Mutations in a nanobody modelled against a BON domain-containing protein

The starting design was a nanobody of 124 residues, modelled across a helix and a neighbouring strand of a BON domain-containing protein from an unclassified Rubrivirga. The target sequence may represent just one domain of that protein. All structures and outcomes here came from computational prediction, and real binding may differ.

Target sequence: MSVSAQVLGYGLPHAIRALVERHQVARAKTTSDLSLARRLRDSVRASDLAVKGLTVYVHDGAVSLYGTVPGTTDRERVLSIVTTIPGVRRIVDHLRLADA

Starting design: QVQLVESVGGLVQPGDSLRLSCAASGPTGSIALMAWFRQVPGKEREFVSHIFASGLTRYADSVEGRFTISRDSAKRTVYLQMNTLAPEDTAAYYCAAWSLTVDDGAPIINPDSWGQGTLVTVSS

Residues were numbered sequentially along each chain, not by an antibody scheme. The binder's CDR2 lay over the target helix, with F52 against E76, L79 and S80, and L56 against E76 and R77. It also supplied hydrogen bonds, from H50 to S80 and T83, from S54 to E76, and from R58 to S80. Further along the helix, L33 of CDR1 met T83 and the framework residue F47 met T84.

CDR3 followed the target strand, pairing backbone to backbone through P107 with D93 and through I109 with I91. The binder's I109 also reached the target's L79, while I108 rested on V92 and P111 on R89. The binder's W98 spanned the target's T83, V88 and I91. Each step was compared with the working design, the best found up to that point.

When L to Y was introduced at position 33, the prediction was much looser binding. Tyrosine still touched the target's T83, but the binder's H50 lost its hydrogen bond to that residue and W98 lost its packing there. The binder's R58 kept only packing with the target's S80, and W98 gained contact with R89. The larger, more polar ring appeared to unsettle its neighbours, so leucine was kept.

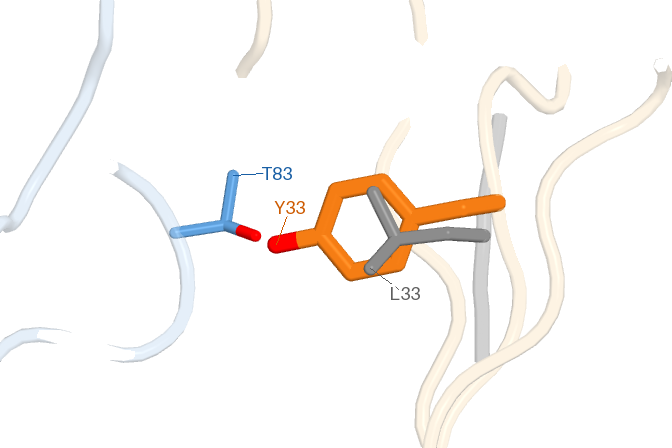
L to Y at position 33 beside the target's T83, with the old side chain in gray, the new one in orange and target residues in blue. In every panel, a dashed line is a polar contact in that particular model; a bond that most other predictions lack is treated as absent in the text.

Following L to K at position 56, the binder was predicted to bind far more weakly. Leucine had lain against the target's E76 and R77, whereas the lysine variant could not be placed reliably. Charged residues have hydrocarbon stems that can support a nonpolar neighbour, and lysine may have fitted these poorly while bringing a positive charge near R77.

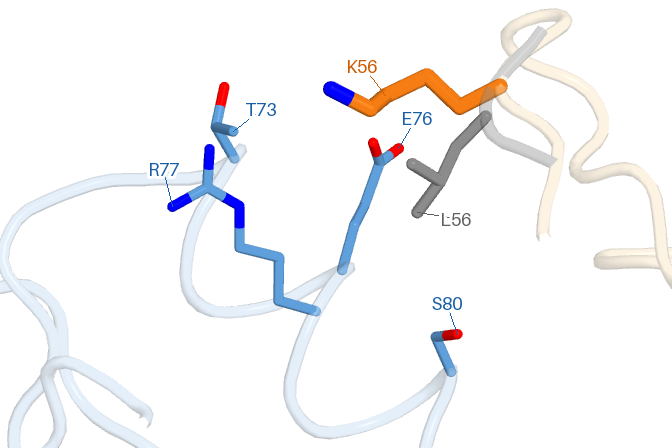
L to K at position 56, with the target's E76, R77 and S80.

Changing R to S at position 58 made predicted binding much weaker. Serine formed a hydrogen bond to the target's S80, just as arginine had, so the contacts did not explain the loss. Arginine's reach or charge may have mattered, and it was retained.

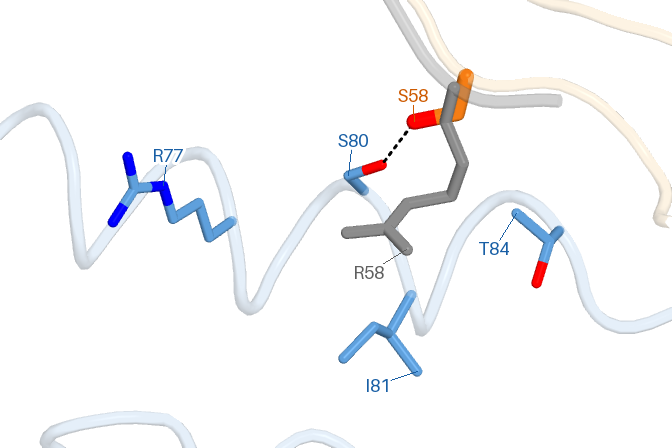
R to S at position 58, with the target's R77, S80, I81 and T84.

The variant with L to A at position 56 was computed to be strongly detrimental. Leucine's packing on the target's E76 and R77 gave way to an uncertain binding arrangement. Since alanine adds no charge, repulsion could not account for both failures here. More probably the site needed a nonpolar side chain of some bulk, which neither alanine nor lysine provided.

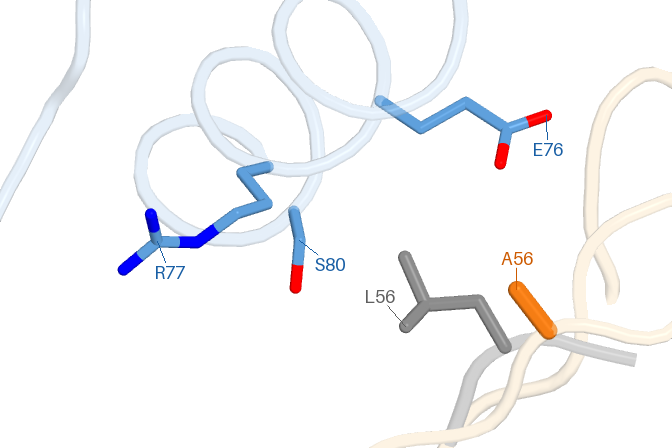
L to A at position 56, with the target's E76, R77 and S80.

With H to Y at position 50, the model anticipated much looser binding. Histidine had packed against the target's S80 and hydrogen bonded to both S80 and T83, but no dependable complex emerged with tyrosine. The two nitrogens of a compact imidazole ring are well suited to bridging nearby hydroxyls, an arrangement the longer tyrosine probably could not reproduce.

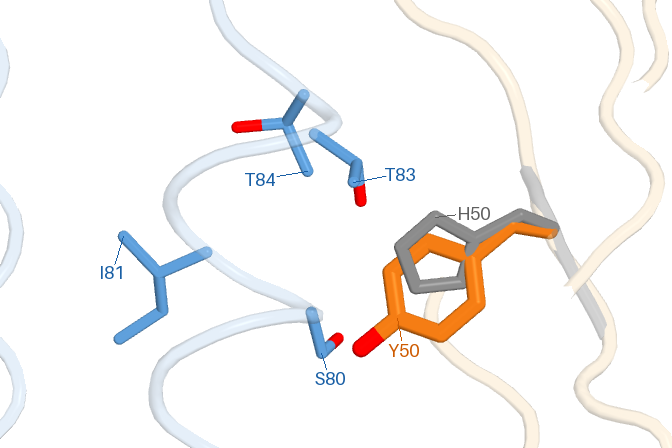
H to Y at position 50, laid onto the earlier design's pose, with the target's S80, T83 and T84.

After L to Q at position 33, the binder was expected to hold the target far more weakly. Leucine had contacted the target's T83, and without it the model settled on no convincing orientation. Glutamine is close to leucine in size, so bulk alone was unlikely to explain both results at this position. Glutamine and tyrosine each add a polar group, suggesting that a compact, nonpolar partner best suited the threonine's methyl group.

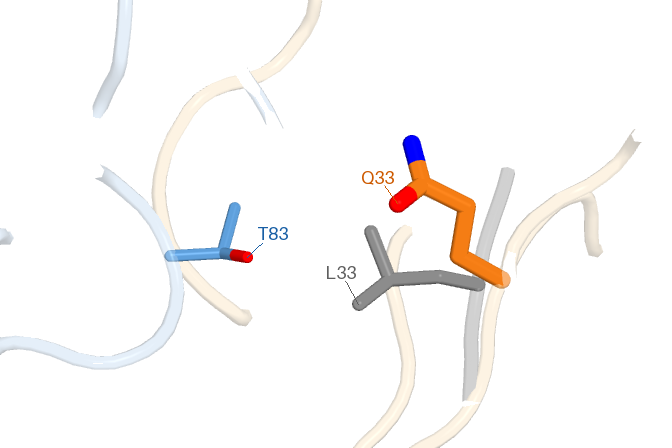
L to Q at position 33, laid onto the earlier design's pose, with the target's T83.

The mutation of I to N at position 109 greatly weakened predicted binding. Isoleucine had paired through its backbone with the target's I91 while its side chain packed on L79, and the asparagine variant's placement was unreliable. Asparagine has the same backbone groups, but it is a poor partner for leucine and less inclined to form a strand. Either property could have undone this link between the target's helix and strand. The starting sequence remained the working design.

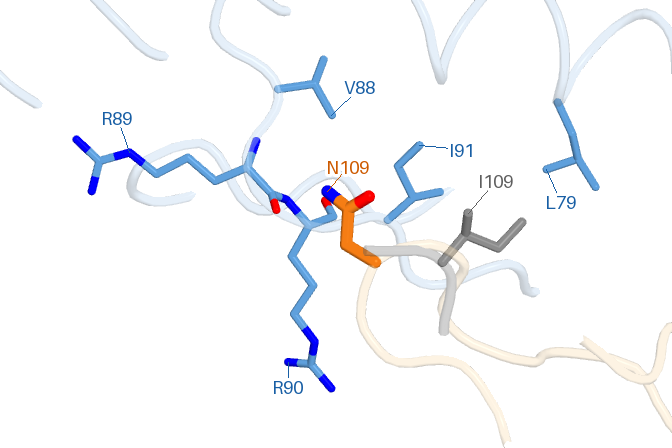
I to N at position 109, with the target's L79, R90 and I91.

A to I at position 106 was judged beneficial to predicted binding. Alanine had only grazed the target's V92 and H94, whereas isoleucine packed against H94. The longer side chain presumably filled space that a methyl group left open at the end of the strand. This mutation was carried into the working design.

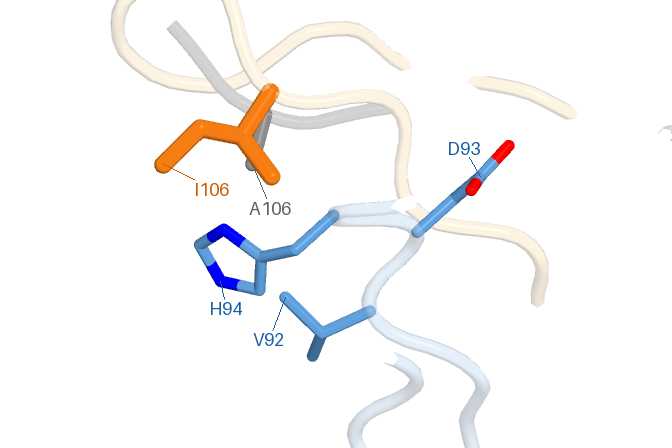
A to I at position 106, with the target's V92, D93 and H94.

Introducing P to L at position 111 gave tighter binding in the model. Both residues packed on the target's R89, but leucine also formed a backbone hydrogen bond with it. Proline lacks an amide hydrogen and restricts the chain, so its removal probably let the backbone pairing extend. Elsewhere, the binder's N110 gained a hydrogen bond to the target's R90, W98 gained contact with R89, and L56 packed on R77 as it had at the start. The working design now carried both I106 and L111.

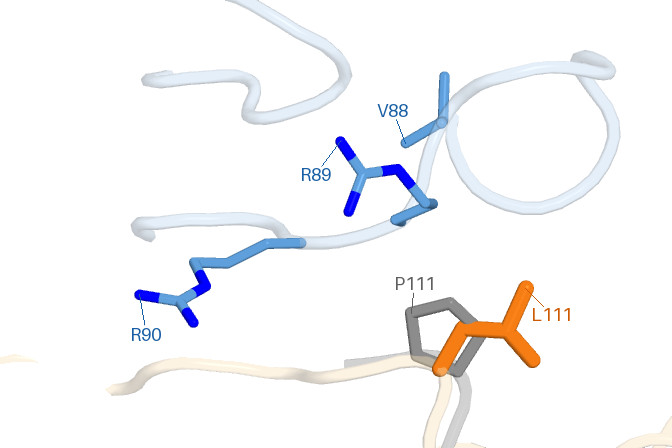
P to L at position 111, with the target's V88, R89 and R90.

Following W to E at position 98, predicted binding was far weaker. Tryptophan had covered the target's T83, V88, R89 and I91, of which glutamate reached only T83. The binder's L33 and H50 also lost their respective packing and hydrogen bond with T83. New hydrogen bonds from the binder's R58 to the target's T84 and the backbone of S80 did not compensate. A small, charged side chain seemed unable to replace a broad ring on this largely nonpolar patch, and tryptophan stayed.

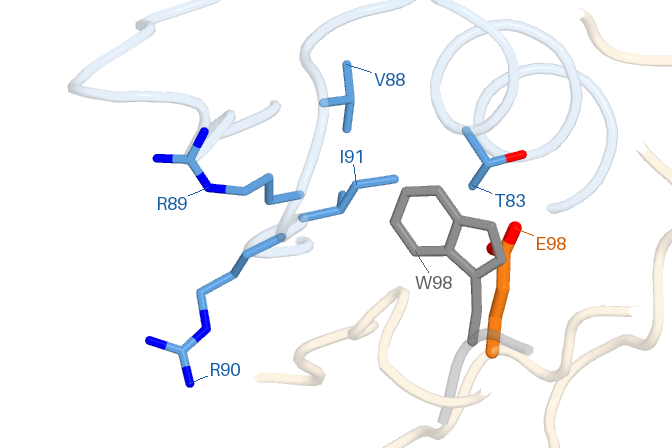
W to E at position 98, with the target's T83, V88, R89 and I91.

Changing I to V at position 108 made no appreciable difference to predicted binding. In the working design isoleucine rested on the target's R90, while valine touched both R90 and V92. Both side chains are branched, nonpolar and comfortable in strands, which may explain their equivalence. With no clear gain, isoleucine was kept.

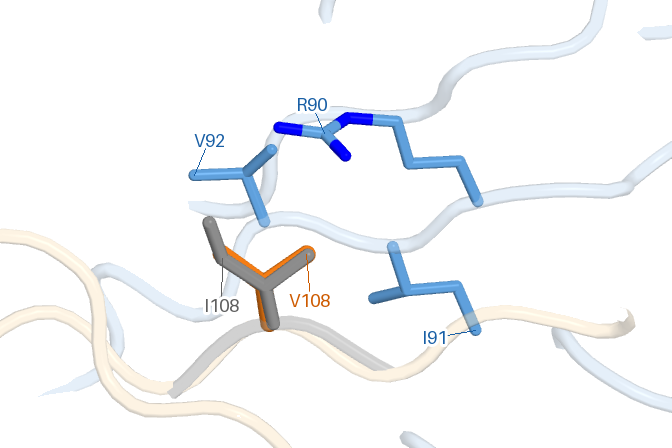
I to V at position 108, with the target's R90, I91 and V92.

The variant with F to W at position 52 was computed to be essentially neutral. Tryptophan lay against the target's E76, L79 and S80, as phenylalanine had. The helix surface apparently had room for a larger aromatic ring but offered it nothing more, and the mutation was not adopted.

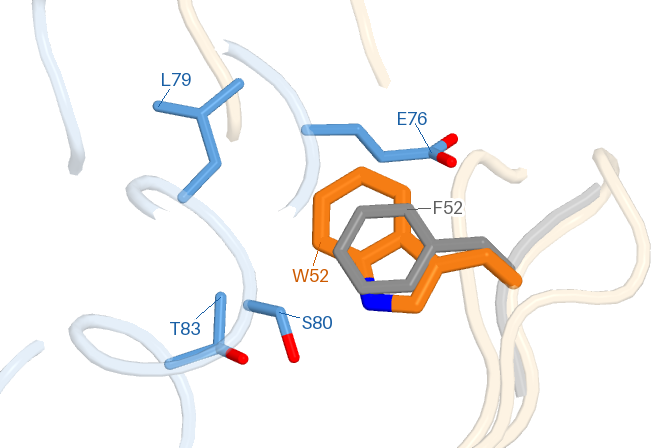
F to W at position 52, with the target's E76, L79 and S80.

When L to V was introduced at position 111, predicted binding held steady. Valine preserved both the packing and the backbone hydrogen bond with the target's R89. The binder's N110 exchanged its hydrogen bond to R90 for packing, and F37 gained contact with the target's T84. The result supported the idea that the earlier gain came from replacing proline, not from leucine's particular shape. Leucine remained in place.

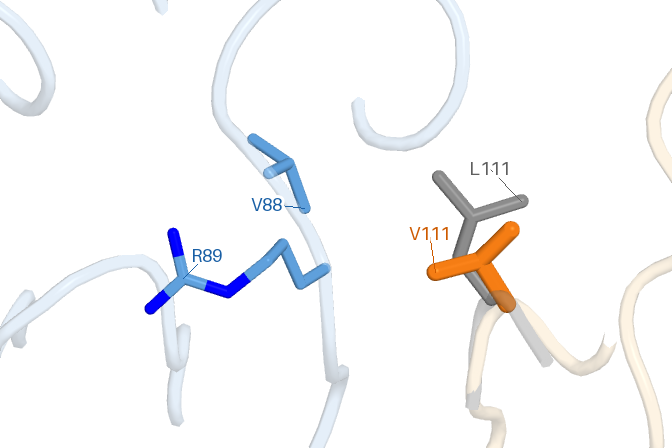
L to V at position 111, with the target's V88 and R89.

After P to I at position 107, the binder was expected to bind about as strongly as before. Both residues packed on the target's D93 and paired with its backbone. Unlike at position 111, proline already made this hydrogen bond, necessarily through its carbonyl, so there was probably little to gain by removing it. Proline was retained.

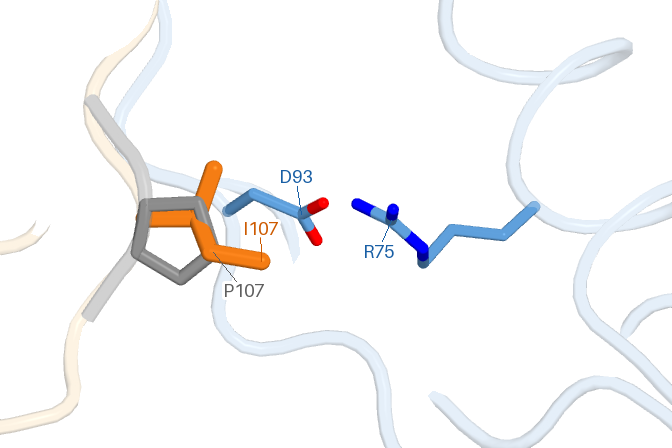
P to I at position 107, with the target's R75 and D93.

The mutation of S to R at position 54 left predicted binding much the same. Serine's hydrogen bond to the target's E76 was replaced by a salt bridge and packing with the same residue. Water and the cost of ordering a long side chain may have offset the charge attraction, and serine was kept.

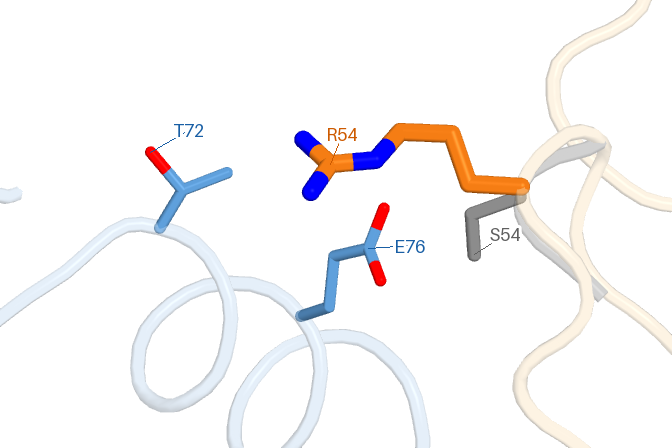
S to R at position 54, with the target's T72 and E76.

N to D at position 110 was judged inconsequential for predicted binding. Asparagine had hydrogen bonded to the target's R90, while aspartate packed against it and formed a salt bridge. As at position 54, turning an existing polar contact into a charge pair brought no evident advantage, perhaps because aspartate is costlier to strip of water. The working design was unchanged.

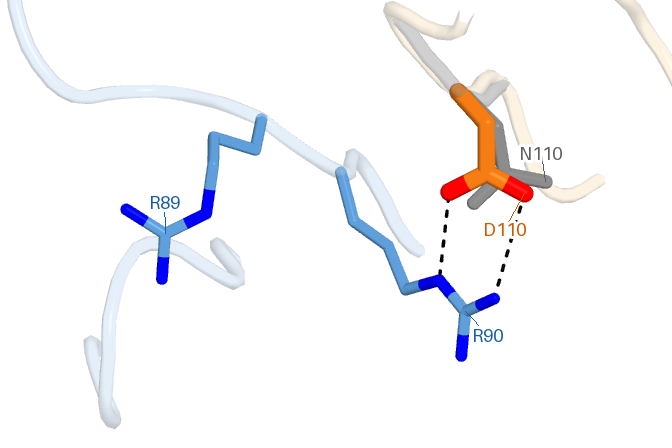
N to D at position 110, with the target's R89 and R90.

With L to F at position 111, the model again showed steady binding. Phenylalanine maintained the backbone hydrogen bond and packing with the target's R89, although the binder's N110 lost its hydrogen bond to R90. Leucine, valine and phenylalanine thus performed alike, suggesting that the shared backbone interaction mattered more than side chain size or the neighbouring hydrogen bond. This mutation was not carried forward.

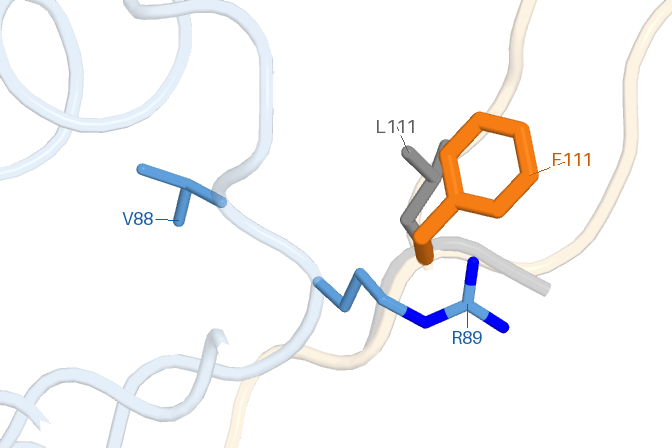
L to F at position 111, with the target's V88 and R89.

Following I to Q at position 106, the binder was predicted to bind about as well as before. Isoleucine had packed on the target's H94, whereas glutamine packed on V92 and H94 and hydrogen bonded to H94 and the backbone of D93. The binder's F37 gained contact with T84, but P107 lost its packing on D93 and N110 its hydrogen bond to R90. Since a polar and a nonpolar residue served equally well, reaching H94 seemed to be what counted. Isoleucine was retained.

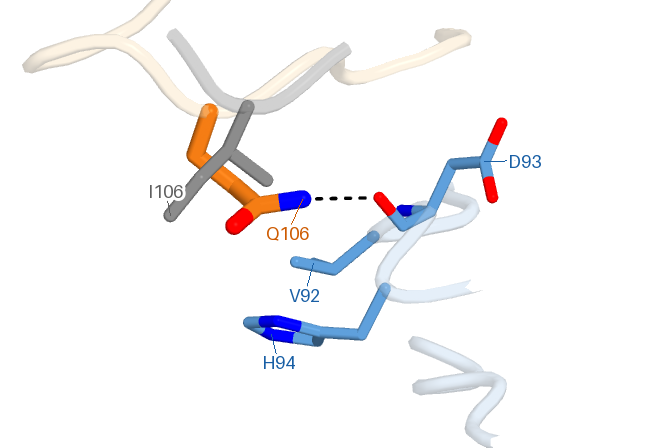
I to Q at position 106, with the target's V92, D93 and H94.

The best design overall combined A to I at position 106 with P to L at position 111. It was predicted to bind far better than the starting design, with a confidently modelled interface.

Final design: QVQLVESVGGLVQPGDSLRLSCAASGPTGSIALMAWFRQVPGKEREFVSHIFASGLTRYADSVEGRFTISRDSAKRTVYLQMNTLAPEDTAAYYCAAWSLTVDDGIPIINLDSWGQGTLVTVSS

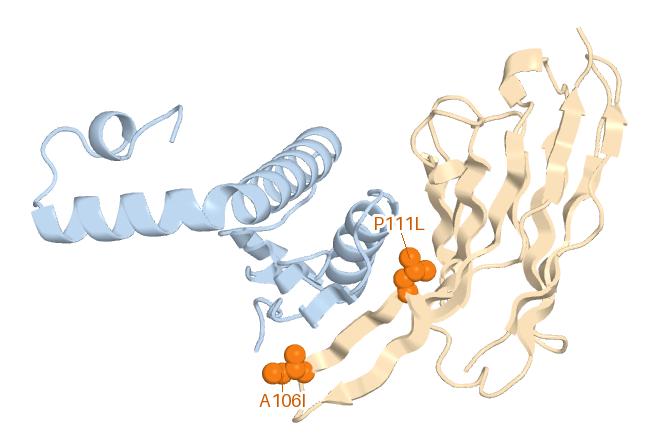
The final complex, with the target in pale blue, the binder in pale orange and the side chains that differ from the start as orange spheres.

The predictions favored a binder that covered the target helix from E76 to T84 while pairing with the backbone from R89 to D93. On the binder, this meant leucine at 33 against T83, leucine at 56 against E76 and R77, isoleucine at 109 against L79, and tryptophan at 98 over the patch around V88 and I91. Histidine at 50 and arginine at 58 were the preferred polar partners for S80, and either aromatic ring tested at 52 was acceptable. The gains came at the ends of the paired segment, from a side chain at 106 long enough to reach H94 and a residue at 111 free to bond with the backbone of R89. Positions 107 and 108 tolerated the nonpolar alternatives tried, and salt bridges from 54 and 110 added no clear benefit. The predictions argued against polar or charged replacements at 33, 56, 98 and 109, shortening 56 or 58, tyrosine at 50, and proline at 111.